# Tuning a nanobody against an Alistipes transcriptional regulator

The target is a helix-turn-helix transcriptional regulator from Alistipes, possibly a single domain of the full protein.

Target sequence: MRDAELFARIEYLMQTEGVYRQNDLTIERLAERLDTNRTYISRAINQQAGKTFSSYVNSYRIDEAVRRLSDVDDDTPLKALAQTLGYNHLQTFYTSFQSAIGMPPSKYREKLLKLHREHQL

The binder is a nanobody of 113 residues.

Starting sequence: EVQLVESGGGVVQPGGSLRLSCVASRINFRYTIMAWYRQTPGNQRDWLATITIKSQTKYADSVKGRFTVSRDNAKNTVYLQMNSLRPEDTALYYCRDETRDYWGQGTLVTVSS

Predicted starting complex, target first:
Amino acid sequence: MRDAELFARIEYLMQTEGVYRQNDLTIERLAERLDTNRTYISRAINQQAGKTFSSYVNSYRIDEAVRRLSDVDDDTPLKALAQTLGYNHLQTFYTSFQSAIGMPPSKYREKLLKLHREHQL
Amino acid sequence: EVQLVESGGGVVQPGGSLRLSCVASRINFRYTIMAWYRQTPGNQRDWLATITIKSQTKYADSVKGRFTVSRDNAKNTVYLQMNSLRPEDTALYYCRDETRDYWGQGTLVTVSS
């Protein structure tokens, strides 16, 4: 119950304010913002989402990346997209995306563009 | 690696209906574009329908209005509802992971009186 209330506040910051996009987001900064400590944040995320802090933040970043890359009208260069999502380095974005999706973001975008042209999706 | 298992095939009379299912495993299904194809002997696989991650759909002209593709991300499943079946719909039906280019093994649909 305590973990569920704290997690709901964390989710609000992620979903409503998009704090996952901040390149300097840390568990310590999140704890300070919520007037708590990193142990409580880590436990709340683990108990409620089954994830580490970094994995939890990356899940939000990758979800937005997929939405942006699947939009055929969005041609934002991958480096700019990675920066918008809060990645400090393009390679970190590639590695996180590959791990979550099973292919690099460039190939994902290429595949979606090909499918759009073939089927006007 | 991706595994796709189709089911729901069988023998049906002309004018009948069938619902095919394709269960996906070992993929992030919610981020995957899925499609249905079919193949008759001696021919290449024909594209039938695609469903995107946002559940947008597109159909081949030959099945538009008769077939409906849908998805259930909670069950990692894509469906093909086939109505007003005709003898020329007799084929081996495949689901495909369009994102990673993986195929299922297929399920046989026979439309015969």
């Amino acid at each position: 119950m305590r973990d569920a209330e704290l997690f709901a506040r964390i989710e609000y910051l992620m979903q409503t304010e998009g704090v996952y996009r901040q390149n300097d987001l840390t568990i310590e900064r999140l704890a300070e913002r919520l007037d708590t400590n990193r142990t409580y944040i880590s436990r709340a995320i683990n108990q409620q989402a089954g994830k580490t802090f970094s994995s939890y933040v990356n899940s939000y970043r990758i979800d937005e990346a997929v939405r942006r890359l699947s939009d055929v009208d969005d041609d934002t260069p991958l480096k700019a997209l990675a920066q918008t999502l809060g990645y400090n380095h393009l390679q970190t974005f590639y590695t996180s995306f590959q791990s979550a999706i099973g292919m690099p973001p460039s190939k994902y975008r290429e595949k979606l563009l090909k499918l759009h042209r073939e089927h006007q999706l | 690696e991706v595994q796709l298992v189709e089911s729901g095939g069988g023998v049906v009379q002309p004018g009948g209906s069938l619902r095919l299912s394709c269960v996906a495993s070992r993929i992030n299904f919610r981020y995957t574009i899925m499609a249905w194809y079919r193949q008759t002997p001696g021919n290449q696989r024909d594209w039938l329908a695609t469903i995107t991650i946002k559940s947008q759909t597109k159909y081949a002209d030959s099945v538009k209005g008769r077939f409906t593709v849908s998805r259930d991300n909670a069950k990692n499943t894509v469906y093909l509802q086939m109505n007003s079946l005709r003898p020329e719909d007799t084929a081996l039906y495949y689901c495909r992971d369009e994102t990673r280019d993986y195929w299922g093994q297929g399920t046989l649909v026979t439309v015969s009186s």

The site is mostly helical. It takes in the target's stretch from S59 to S70, the region from A100 to M103, and the C-terminal residues from Y108 to L121. Both chains are numbered sequentially, so nanobody positions follow no antibody numbering scheme.

All structures and binding effects here are computed predictions, not measurements. Each mutant carries one replacement in the nanobody and is compared with the current lead, which at first is the starting design.

## 1. I53L

Would the I53L mutant bind the target less well than the current lead? No, it is predicted to bind about as well. In CDR2, I53 only grazes the target's V66, S70 and Y108, and leucine does the same. Moving a branch on such a loosely engaged side chain seems to matter little, and I53 stays.

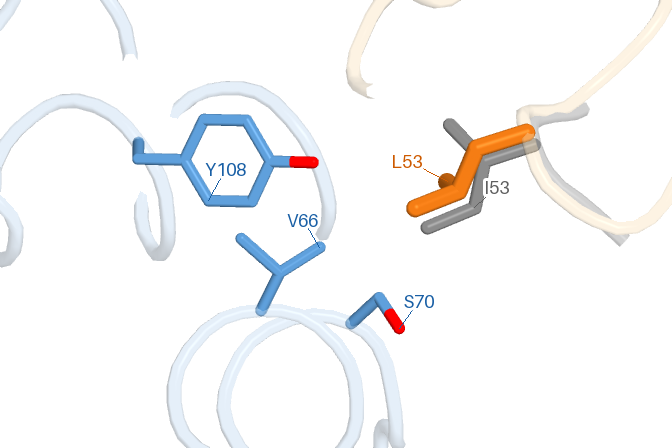
I53L beside the target's V66, S70 and Y108, with the old side chain gray, the new one orange and target residues blue. Throughout, dashed lines are the polar contacts of just the one model drawn; some don't hold up in repeat predictions, and the text doesn't count them.

## 2. K58R

Is K58R positive, negative or null for affinity? Null, the prediction says. The CDR2 lysine rests against the target's L121, as does arginine. Both have a flexible hydrocarbon stem that can lie along a leucine, which may make them interchangeable. The lead keeps K58.

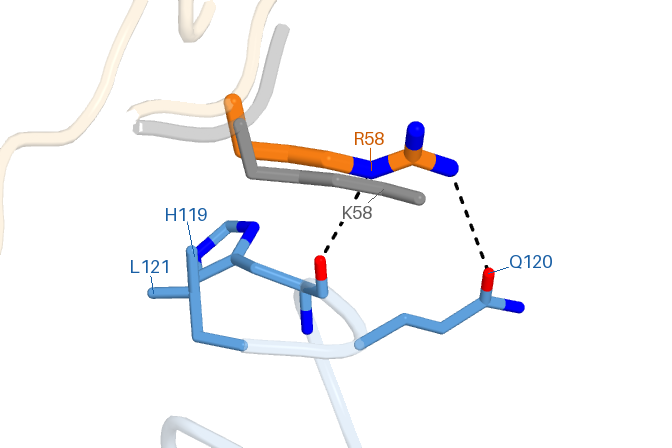
K58R with the target's H119, Q120 and L121.

## 3. K54R

How would you rate K54R as a modification to binding? Most likely neutral, as modelled. K54, also in CDR2, brushes the target's R67 and S70, while arginine settles against R67. The closer contact brings no evident gain, perhaps because it pairs like charges, and it is not adopted.

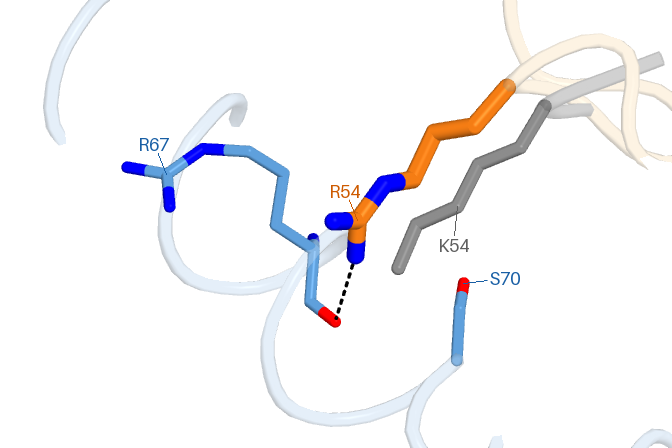
K54R near the target's R67 and S70.

## 4. D101W

What is your best estimate: does D101W strengthen, weaken or preserve binding? It weakens it greatly, by the computed estimate. D101 in CDR3 forms a salt bridge with the target's K111, whereas the tryptophan mutant cannot be placed reliably on the target. Losing the charge is a likely cause, with the bulky ring possibly adding to the cost. D101 stays.

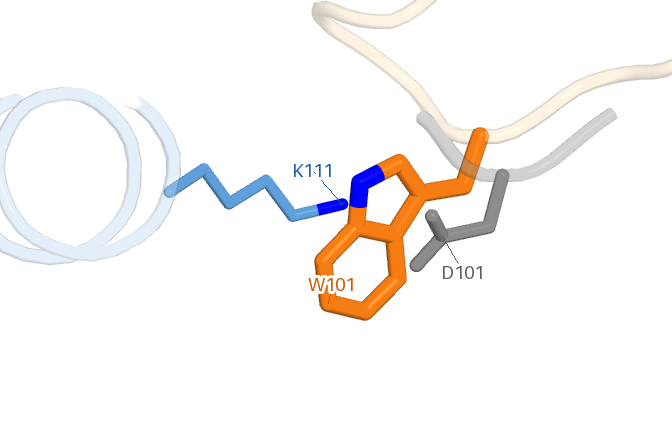
D101W and the target's K111.

## 5. K58Y

How should K58Y rank against the current lead in binding? Below it, according to the prediction. Lysine lies against the target's L121, but tyrosine yields no dependable model of the complex. Since arginine is tolerated, the difficulty may be the broad, rigid ring. The replacement is dropped.

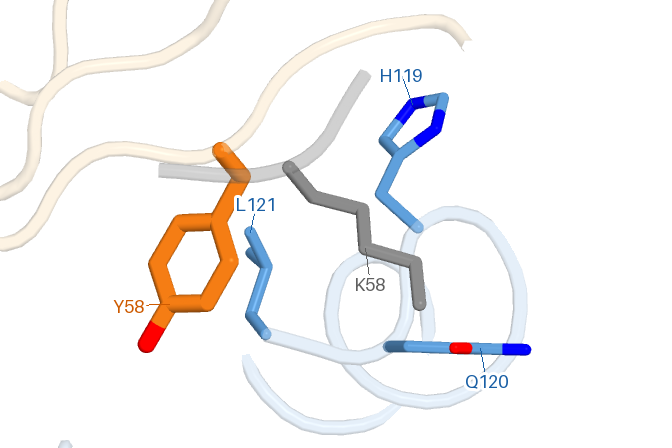
K58Y beside the target's H119, Q120 and L121.

## 6. T57Y

Does T57Y sacrifice binding strength? No, predicted strength is preserved. Threonine and tyrosine both make only glancing contact with the target's L121. This CDR2 position appears to have room for a ring without offering it much to grip, so the lead is unchanged.

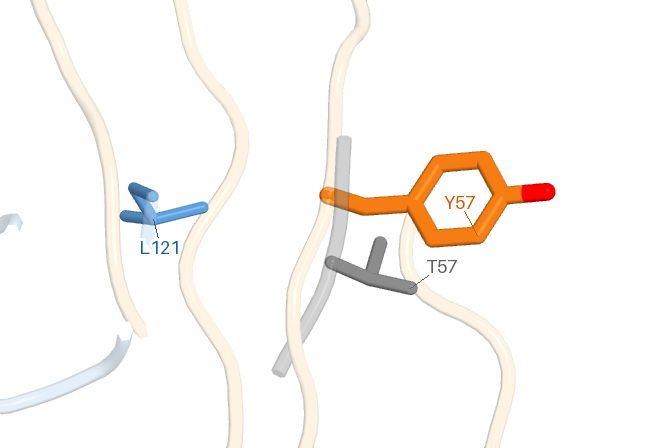
T57Y near the target's L121.

## 7. N28H

Would N28H bind less well than the current lead? No, about as well, as computed. N28 in CDR1 hydrogen-bonds to the backbone of the target's A100. Histidine, which can also donate a hydrogen bond, keeps that link and leans on the alanine too. The added contact seems too modest to count, and N28 remains.

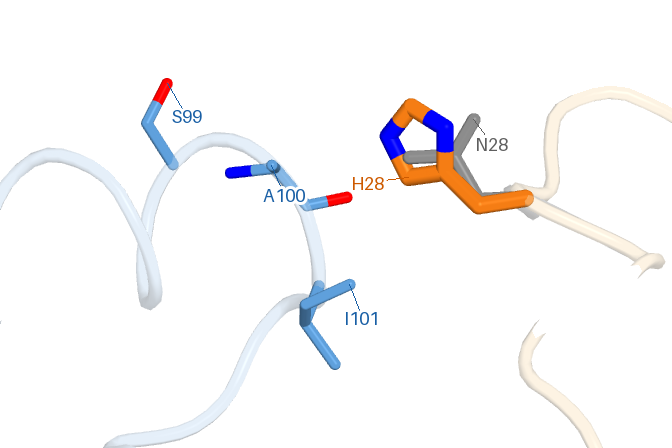
N28H with the target's S99, A100 and I101.

## 8. T99Q

Is T99Q positive, negative or null for affinity? The predicted effect is negative. T99 in CDR3 nestles against the target's M103 and Y108, and with glutamine the binding arrangement becomes uncertain. A compact threonine probably suits these largely nonpolar neighbors better than a longer chain with a polar tip. T99 is retained.

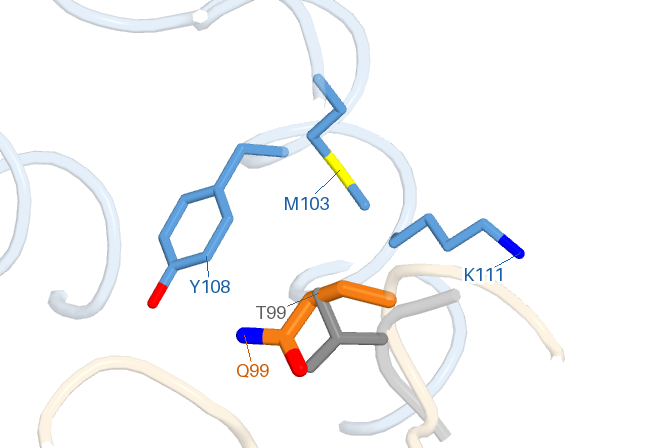
T99Q among the target's M103, Y108 and K111.

## 9. D101T

How does D101T rate as a modification to binding? Harmful, in the model. Threonine cannot reproduce aspartate's salt bridge to the target's K111, and no convincing complex emerges. Because a small neutral residue also does worse, bulk alone is unlikely to explain the tryptophan result. The lead keeps its aspartate.

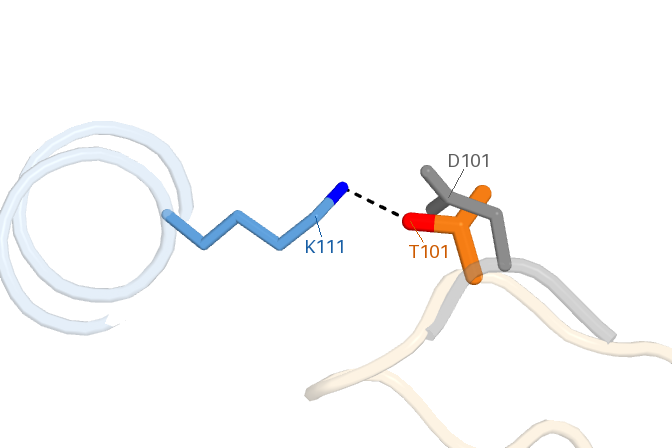
D101T next to the target's K111.

## 10. Y31E

Would you expect Y31E to strengthen, weaken or preserve binding? It is predicted to weaken it severely. Y31 in CDR1 packs against the target's V66 and I101, hydrogen-bonds to D63, and uses its backbone to bond with Y108. The glutamate mutant has no trustworthy placement. It removes the ring and would put a negative charge near hydrophobic residues and an aspartate, a plausible source of trouble. Y31 stays.

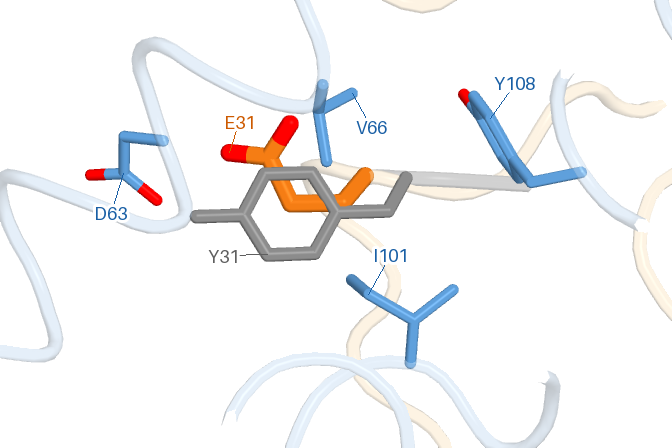
Y31E with the target's D63, V66, I101 and Y108.

## 11. N28I

Where should N28I rank against the current lead? Level with it in predicted binding. Isoleucine gives up the hydrogen bond to the backbone of the target's A100 and simply rests on that residue. Either the bond is worth little or nonpolar contact makes up for it. The replacement is not carried forward.

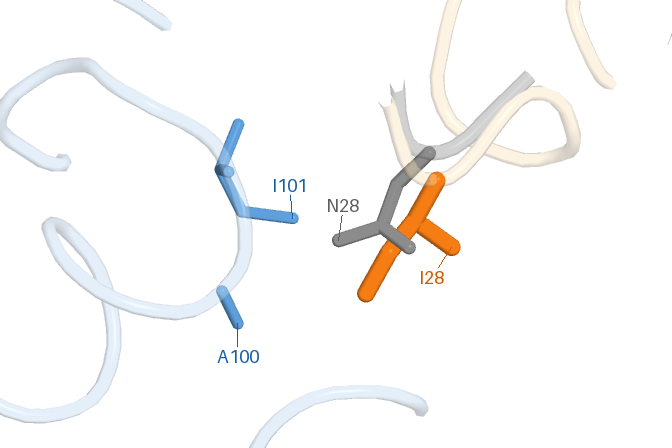
N28I beside the target's A100 and I101.

## 12. K58T

Does K58T sacrifice binding strength? No, strength is expected to hold. Threonine retains lysine's contact with the target's L121, and it also touches H119 and hydrogen-bonds to its backbone. Neither a long chain nor a positive charge seems essential here. With no clear gain, K58 remains.

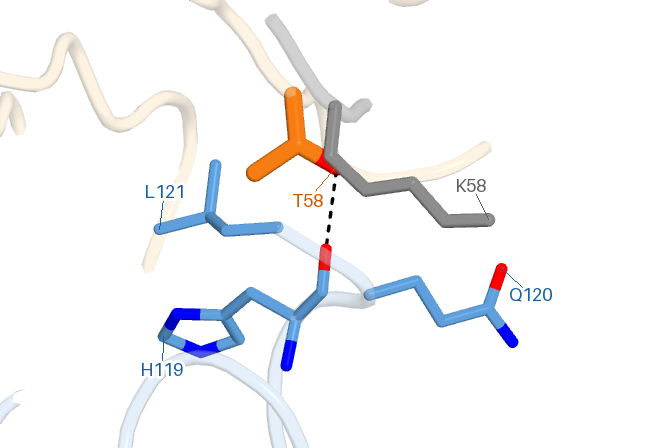
K58T with the target's H119, Q120 and L121.

## 13. Y31M

Would Y31M bind less well than the current lead? Yes, it is predicted to bind less well, though the drop is smaller than with glutamate. Tyrosine's contacts with the target's D63, V66, I101 and Y108 give way to an unresolved binding arrangement. Methionine is hydrophobic, but its flexible chain may be a poor substitute for a flat ring. The lead keeps Y31.

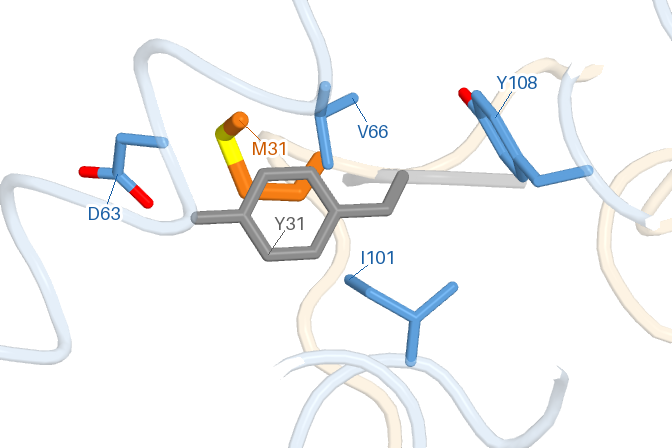
Y31M among the target's D63, V66, I101 and Y108.

## 14. I33V

Is I33V positive, negative or null for affinity? Positive, by the prediction. I33 in CDR1 packs against the target's L112 and L115, while valine, one carbon smaller, contacts only L115. Elsewhere, the binder's K58 gains a hydrogen bond to the backbone of the target's H119. The smaller side chain may let the surfaces settle together, though the contacts alone do not establish why it helps. This mutant becomes the current lead.

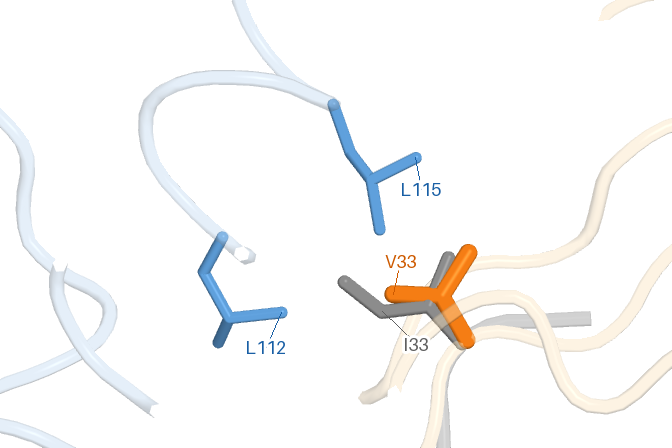
I33V beside the target's L112 and L115.

## 15. Y31F

How would you rate Y31F as a modification to binding? Neutral, as far as the model can tell. In the current lead, Y31 no longer shows a hydrogen bond to the target's D63. Phenylalanine keeps the packing on V66 and I101 and the backbone bond to Y108, and adds contact with D63. The binder's N28 also regains its bond to the backbone of the target's A100.

Set beside the glutamate and methionine results, this suggests that the ring matters more than the hydroxyl. The lead stays as it is, with Y31 and V33.

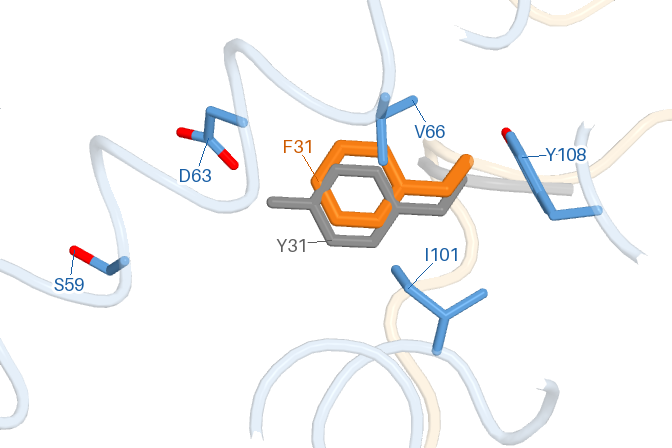
Y31F with the target's S59, D63, V66, I101 and Y108.

## 16. T99R

By your best estimate, does T99R strengthen, weaken or preserve binding? It weakens it sharply, by the computed estimate. In the current lead T99 sits against the target's Y108, and arginine leaves no credible model of the complex. As with glutamine, space may be short, and the positive charge could also be unwelcome near the target's K111. T99 stays.

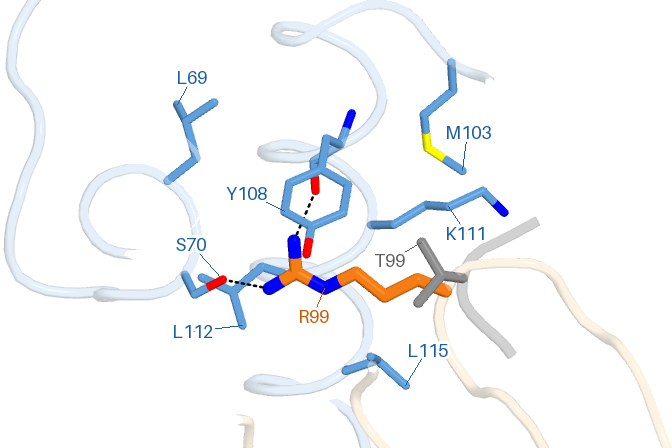
T99R with the surrounding target residues, including M103, Y108, K111 and L115.

## 17. D101N

How should D101N rank against the current lead? Below it in predicted binding. Asparagine still reaches the target's K111, but through a hydrogen bond in place of the salt bridge. Elsewhere the binder's N28 bonds to the backbone of the target's A100, and its Y31 and V33 gain contact with the target's I62 and L112, respectively. The binder's K58 loses its bond to the target's H119.

Asparagine is nearly the same shape as aspartate, so this is the clearest sign that the charge itself matters. D101 is kept.

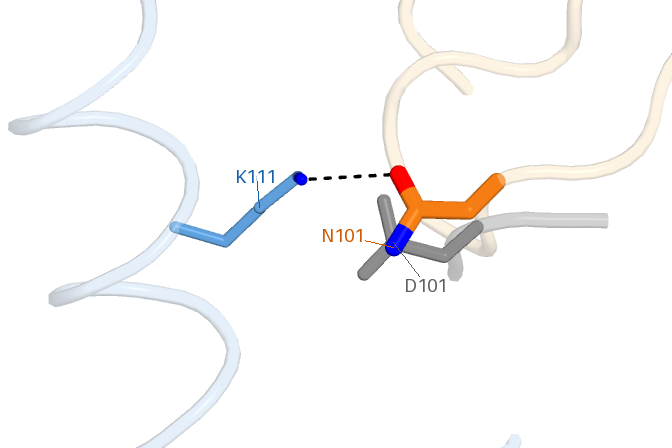
D101N facing the target's K111.

## 18. R100L

Does R100L sacrifice binding strength? No, predicted strength improves. R100 in CDR3 hydrogen-bonds to the backbone of the target's I101. Leucine gives up that bond and lies against the target's G102 and M103. A glycine's exposed backbone and a methionine offer a reasonable surface for a hydrophobic side chain, and that packing may be worth more than a bond that competes with water. The replacement joins I33V in the lead.

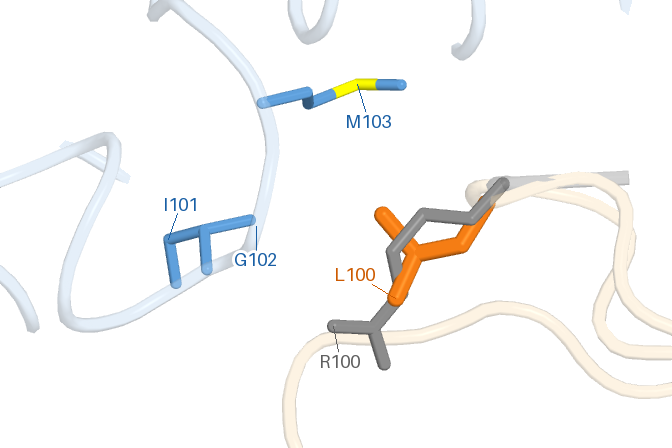
R100L with the target's I101, G102 and M103.

## The resulting design

The best design overall carries I33V and R100L. It is predicted to bind far better than the starting nanobody, and its modelled interface is moderately confident.

Final sequence: EVQLVESGGGVVQPGGSLRLSCVASRINFRYTVMAWYRQTPGNQRDWLATITIKSQTKYADSVKGRFTVSRDNAKNTVYLQMNSLRPEDTALYYCRDETLDYWGQGTLVTVSS

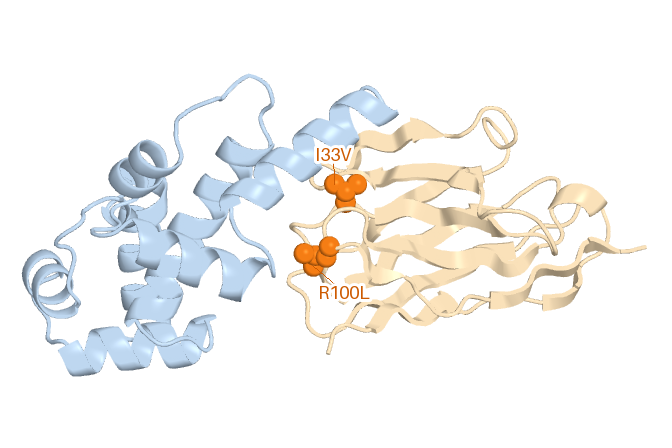
The whole final complex, with the target pale blue, the binder pale orange and the side chains from I33V and R100L as orange spheres.

## What this target wants from a binder

The predictions favor an aromatic ring at binder position 31, against the target's V66 and I101, and a negative charge at binder position 101, paired with the target's K111. They also favor a compact threonine at 99, against the target's M103 and Y108. Valine is preferred to isoleucine at 33, beside the target's L115, and leucine to arginine at 100, over the target's G102 and M103.

In the final model, the binder's R30 also forms a salt bridge with the target's D63, and its E98 touches the target's L115. The binder's W47, T50 and T52 meet the target's end at H119 and L121. None of these binder positions is varied, so their side-chain preferences remain open.

Binder positions 28, 53, 54 and 57 tolerate the replacements tried without predicted gain, and 58 accepts lysine, arginine or threonine. The predictions argue against removing the ring at 31, neutralizing the aspartate at 101, placing a long polar or charged chain at 99, or putting tyrosine at 58.